# A nanobody against an archaeal CopG-domain protein

The nanobody covered a largely helical surface of an archaeal ribbon-helix-helix CopG domain-containing protein, where acidic and basic side chains lay beside a patch of leucines and isoleucines.

Target sequence: MINVSVDESERMFLEEMAKSKHIKKSEIVKDLLDRGRILFAVNEYEQGKASLEKASKIAGVSISEFMDILSKLNVKSRVDYEDYLTGLKNLKEVW

Starting nanobody: QVQLQESGGGLVQAGGSLRLSCAASGSRFIFNTMGWYRQAPGKQRELVAHSPLYAENEYADSVKGRFTISRDNAKNTVYLQMNSLKPEDTAVYYCNAERYFFGLPILDYWGQGTQVTVSS

Numbering is sequential along each chain, and every edit is to the binder. All structures and binding changes here were computed, and none was measured.

At the start, the binder's CDR1 lay along target residues Glu27 to Asp34, with CDR2 beside Met17, Lys21 and Ile23. CDR3 reached from the target's Asp31 across Ile38, Leu39, Ile69 and Leu73.

1. Arg28→Tyr appeared to have no real effect on predicted binding. This CDR1 arginine had made a backbone hydrogen bond to the target's Lys30 and rested against Gly60, but sat near the like-charged Arg37. Tyrosine only grazed Lys30, so lost contacts may have offset relief from repulsion. The edit was not kept.

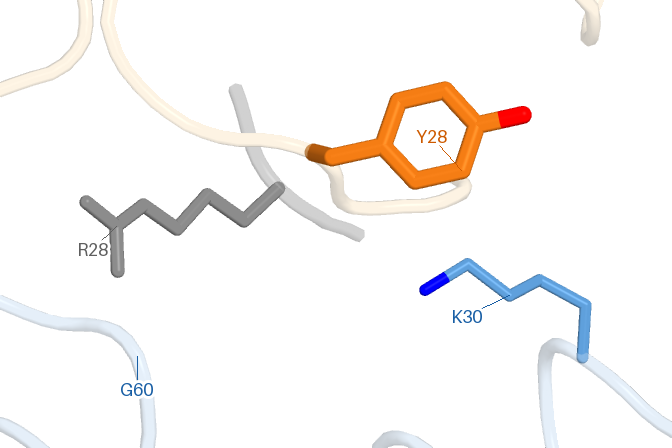
Arg28→Tyr beside target Lys30 and Gly60, with the old side chain gray, the new one orange and target residues blue. In every panel, a dashed line is a polar contact in that particular model; the text counts only contacts that most of the models share.

2. The Arg99→Gln candidate was predicted to bind worse than the best design so far, and was dropped. In CDR3, arginine had formed a salt bridge with the target's Asp31 and a hydrogen bond to its backbone. Neutral glutamine cannot make that bridge, which may explain why the complex could not be placed reliably.

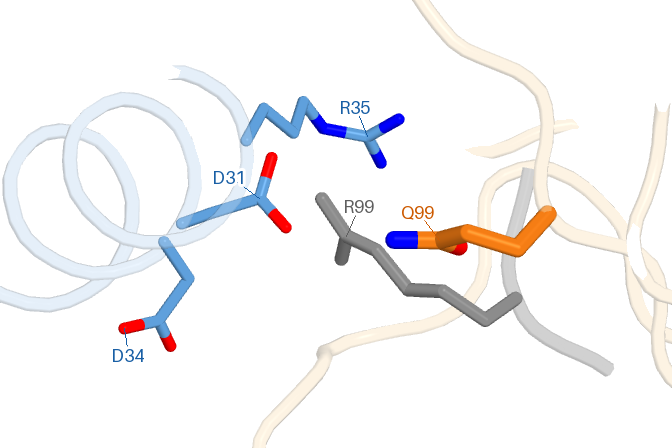
Arg99→Gln with target Asp31, Asp34 and Arg35.

3. With Asn32→Arg/Leu53→Asn/Arg99→Gln, the modelled grip was far worse, and the candidate was discarded. All three original residues had met the target's Asp31: Asn32 through a hydrogen bond, Leu53 through packing and Arg99 through its charge. No dependable pose emerged, and the first two edits could not be judged separately.

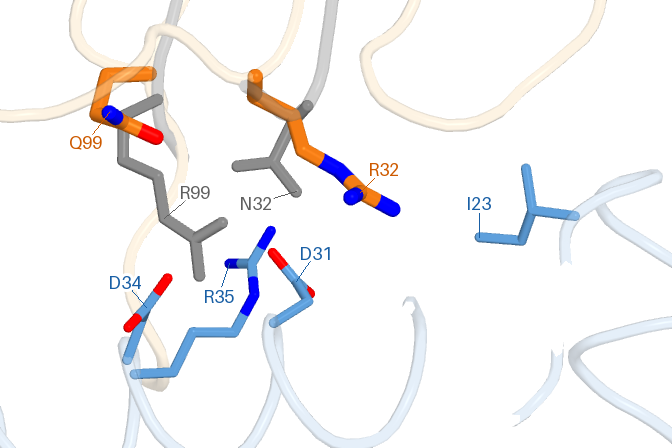
Asn32→Arg and Arg99→Gln with target Ile23, Asp31, Asp34 and Arg35.

4. Per the model, Leu53→Tyr/Phe101→Glu/Phe102→Leu lowered affinity sharply, so it was rejected. Leu53 had touched the target's Ile23 and Asp31, Phe101 its Ile38, Leu39 and Leu73, and Phe102 its Arg35. A carboxylate in that greasy patch was a plausible liability, though the uncertain pose left the blame unassigned.

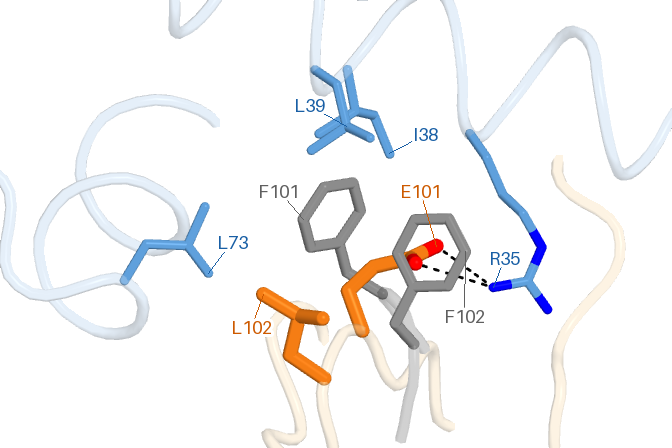
Phe101→Glu and Phe102→Leu with target Arg35, Ile38, Leu39 and Leu73.

5. Under Phe29→Tyr, the predicted interface became neither stronger nor weaker. The CDR1 ring stayed against the target's Asp34, reached Val61 and gained a hydrogen bond to Glu65. Meanwhile the binder's Ile106 lost its backbone hydrogen bond to target Lys72, perhaps cancelling the gain. Phenylalanine stayed.

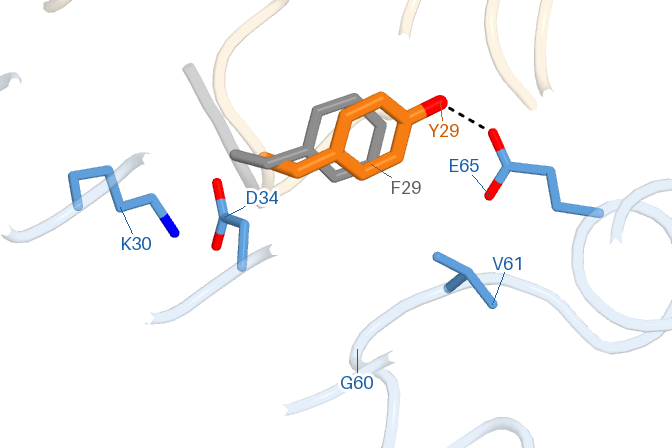
Phe29→Tyr with target Asp34, Val61 and Glu65.

6. Under Phe29→Met/Ile30→Pro/Tyr54→Trp, computed binding was far worse, and the candidate was set aside without a credible pose. The binder's Ile30 had made a backbone hydrogen bond to target Asp34, and Tyr54 had hydrogen-bonded to Asp31 while nestling among Met17, Lys21 and Ile23. Proline lacks a backbone NH and tryptophan lacks the hydroxyl, so either could have hurt.

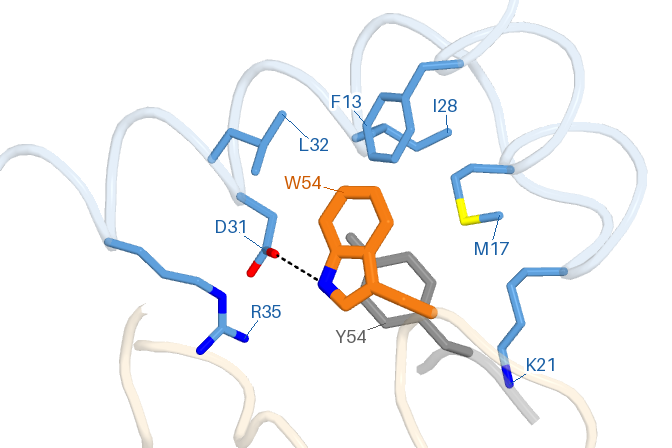
Tyr54→Trp with target Met17, Lys21, Ile28 and Asp31.

7. Phe29→Lys/Arg99→Lys/Leu104→Ile appeared to improve predicted binding, and this became the best design so far. Lys29 kept contact with the target's Asp34 and added a hydrogen bond to the Ala59 backbone, despite nearby Arg37. Lys99 formed salt bridges to both Asp31 and Asp34, where arginine had paired only with Asp31. Ile104 gave up target Lys76 and merely brushed Lys72 and Leu73, while the binder's Phe102 loosened from Arg35. Better pairing with the aspartates seemed the likeliest benefit, but no edit was isolated.

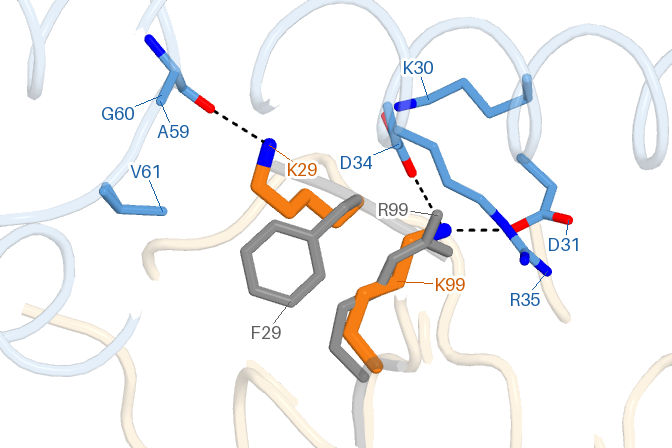
Phe29→Lys and Arg99→Lys with target Asp31, Asp34, Arg35 and Ala59.

8. The Ile106→Leu candidate was predicted to bind about as well as the best design so far, and was not adopted. This CDR3 residue traded the target's Ile38 for Ile69, kept Leu73 and made a backbone hydrogen bond to Lys72. The binder's Phe101 lost Leu73, so the isomer seemed mainly to reshuffle the packing.

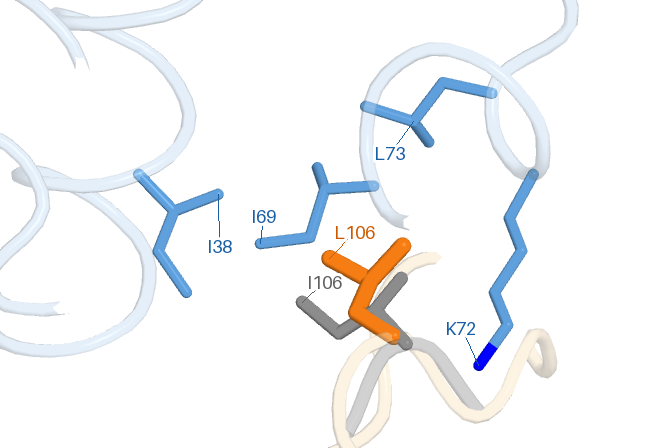
Ile106→Leu with target Ile38, Ile69, Lys72 and Leu73.

9. With Tyr100→Gly/Phe101→Leu/Phe102→Gly, the modelled grip was about the same, and the edits were not retained. Leucine preserved Phe101's contacts with the target's Arg35, Leu39 and Leu73. The two flanking aromatics had only skimmed Arg35, which probably explains why so much bulk could go.

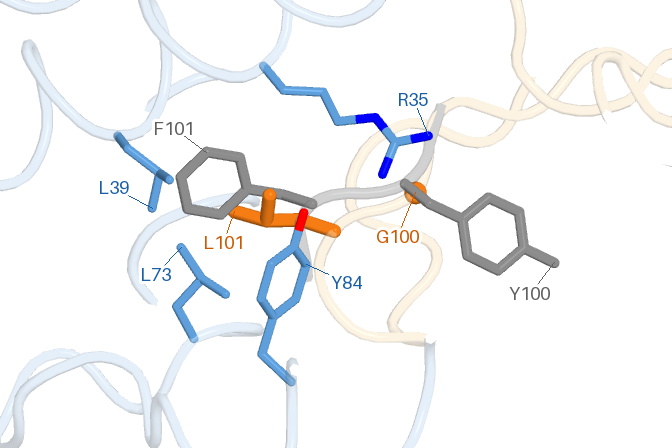
Phe101→Leu and Tyr100→Gly with target Arg35, Leu39 and Leu73, the old binder overlaid on the new pose.

10. Per the model, Leu53→Tyr/Ile104→Tyr greatly lowered affinity, leaving no trustworthy pose, and it was dropped. Ile104 had been peripheral, whereas Leu53 in CDR2 had fitted against the target's Ile23 and Asp31. Crowding by the larger ring would also fit candidate 4, though Leu53 was never changed alone.

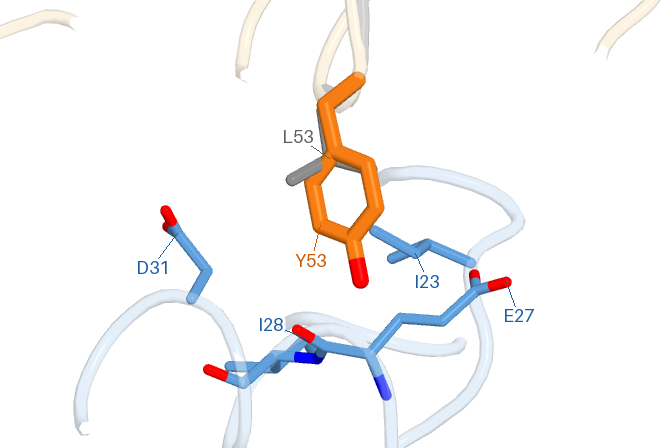
Leu53→Tyr with target Ile23, Glu27, Ile28 and Asp31, the variant overlaid on the earlier design's pose.

11. Under Leu107→Tyr, the predicted interface became weaker, so leucine stayed. It had lain against the target's Val61, Glu65 and Ile69, and tyrosine exchanged Glu65 for Ile38. The binder's Lys29 also lost its hydrogen bond to target Ala59, suggesting that the bulkier CDR3 residue disturbed neighbouring CDR1.

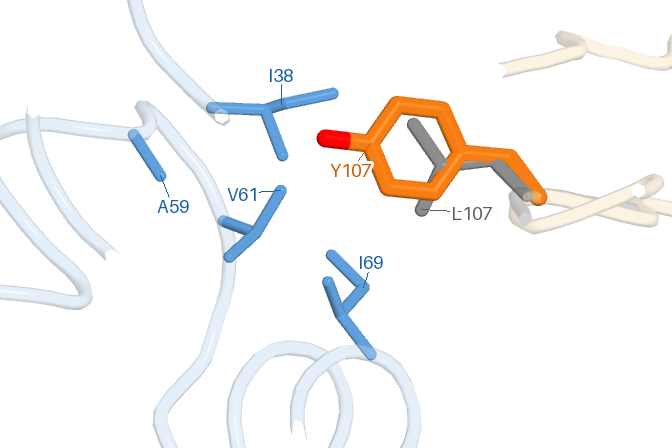
Leu107→Tyr with target Ile38, Ala59, Val61 and Ile69, the old binder overlaid on the new pose.

12. Under Arg28→Pro/Ile30→Tyr/Phe102→Lys, computed binding was far worse, and the candidate was rejected with its pose unresolved. Proline might have distorted the backbone that bonded to target Lys30. Tyrosine might not have fitted Ile30's seat among Glu27, Lys30 and Asp31, and lysine added positive charge where Phe102 had approached Arg35.

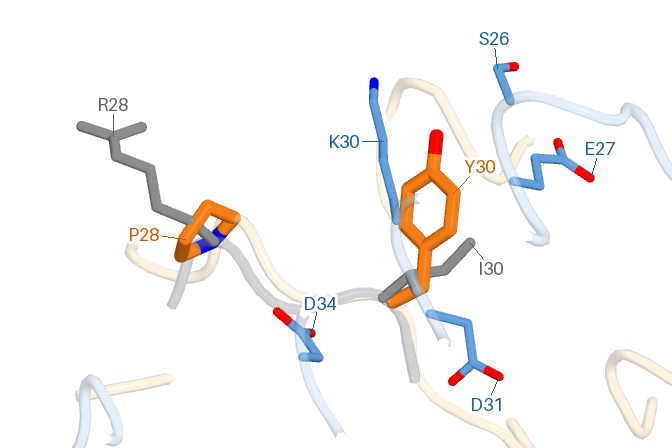
Ile30→Tyr and Arg28→Pro with target Glu27, Lys30, Asp31 and Asp34.

13. Ile30→Val/Ile104→Ala appeared to impair predicted binding and was not kept. Valine held on to the target's Lys30 and Asp34 but no longer reached Glu27 or Asp31, and Ala104 made no lasting contact. The binder's Arg28 and Pro105 lost their backbone hydrogen bonds, although Tyr54 gained one to target Lys21. Trimming the side chains may have loosened both loops.

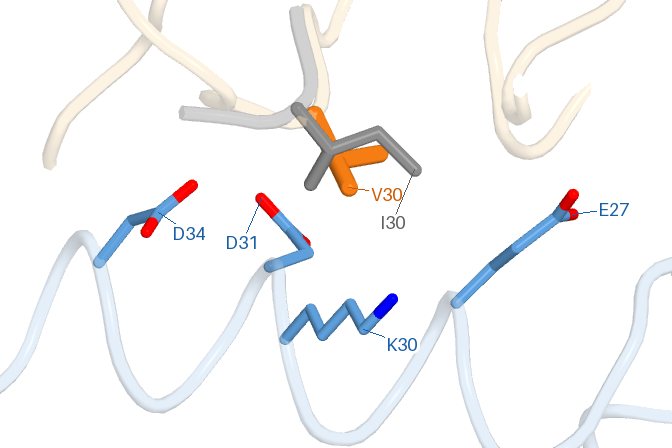
Ile30→Val with target Glu27, Lys30, Asp31 and Asp34.

14. The Ile30→Arg/Ile106→Met candidate was predicted to bind far worse and was discarded. Arginine put a long, charged side chain beside the target's Lys30, while methionine replaced a branched contact with Ile38 and Leu73. With no reliable pose the cause stayed open, but every candidate altering Ile30 had fared poorly.

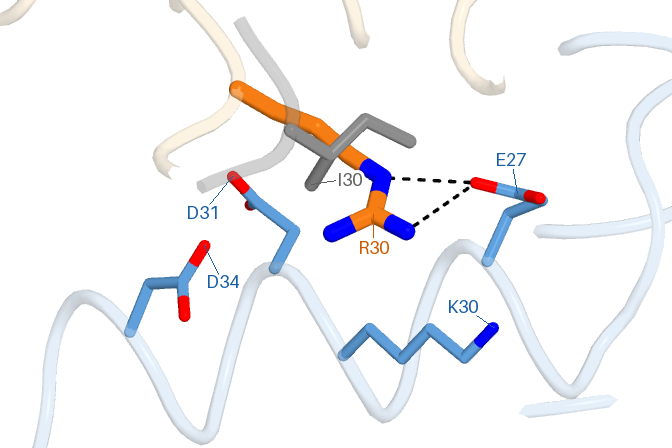
Ile30→Arg with target Glu27, Lys30, Asp31 and Asp34.

15. With Arg28→Thr/Ala55→Tyr, the modelled grip was better, making this the best design so far. Threonine kept the backbone hydrogen bond to target Lys30 that tyrosine had lost in candidate 1, and shed a positive charge near a basic surface. In CDR2, Tyr55 lightly touched target Lys21, where alanine had made no stable contact. Either edit could have helped.

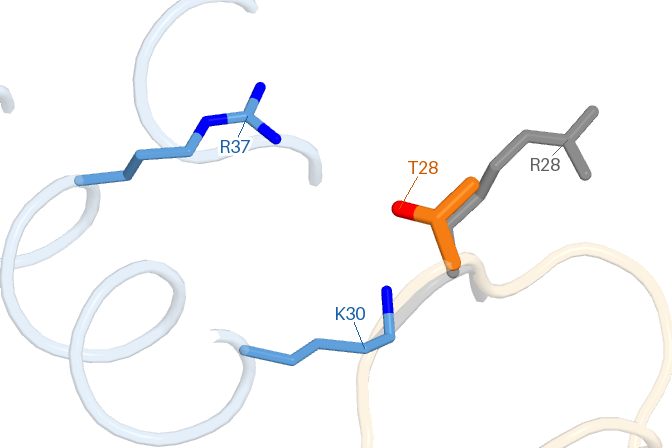
Arg28→Thr with target Lys30 and Arg37.

16. Per the model, Phe101→Leu probably boosted affinity, and it was kept. Phenylalanine had touched the target's Arg35, Leu39 and Leu73. Leucine retained only Arg35, while the binder's Ile106 picked up Leu73. The smaller residue may have let CDR3 settle, though the contacts did not fully explain the gain. In candidate 9, the accompanying glycines may have masked it.

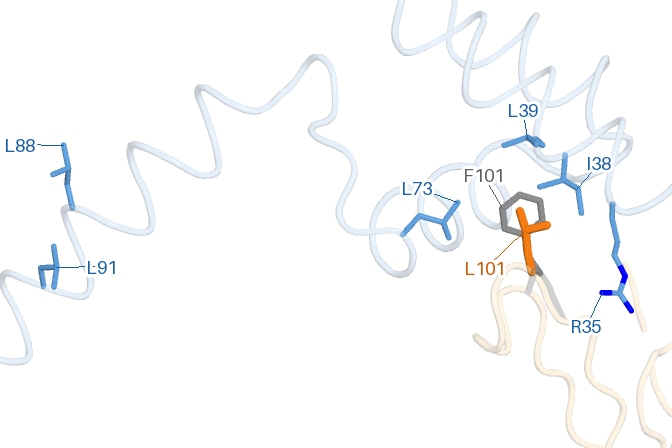
Phe101→Leu with target Arg35, Ile38, Leu39 and Leu73.

The best design overall carried Arg28→Thr/Phe29→Lys/Ala55→Tyr/Arg99→Lys/Phe101→Leu/Leu104→Ile. It was predicted to bind far better than the start, with moderate confidence in its interface.

Final nanobody: QVQLQESGGGLVQAGGSLRLSCAASGSTKIFNTMGWYRQAPGKQRELVAHSPLYYENEYADSVKGRFTISRDNAKNTVYLQMNSLKPEDTAVYYCNAEKYLFGIPILDYWGQGTQVTVSS

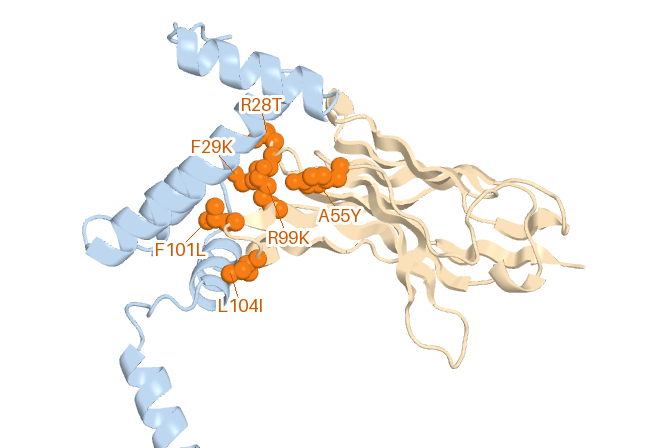
The final complex, with the target pale blue, the binder pale orange and side chains that differ from the start as orange spheres.

Around the target's Asp31 and Asp34, the predictions favored a positive charge at binder position 99, with lysine reaching both aspartates. The best design also had Lys29 against Asp34, hydrogen bonds from Asn32 and Tyr54 to Asp31, and the snug aliphatic residues Ile30 and Leu53. At binder position 28, a small neutral side chain that preserved the backbone bond sufficed.

Across the target's Arg35, Ile38, Val61, Ile69 and Leu73, the predictions favored medium-sized hydrophobic residues in CDR3: leucine at 101 and 107, and isoleucine or leucine at 106. They argued against neutralizing position 99 or putting a bulky ring at 107. Less certainly, since those edits came in groups, they also argued against replacing Ile30 or Leu53, adding prolines to CDR1 or placing a charge at 101.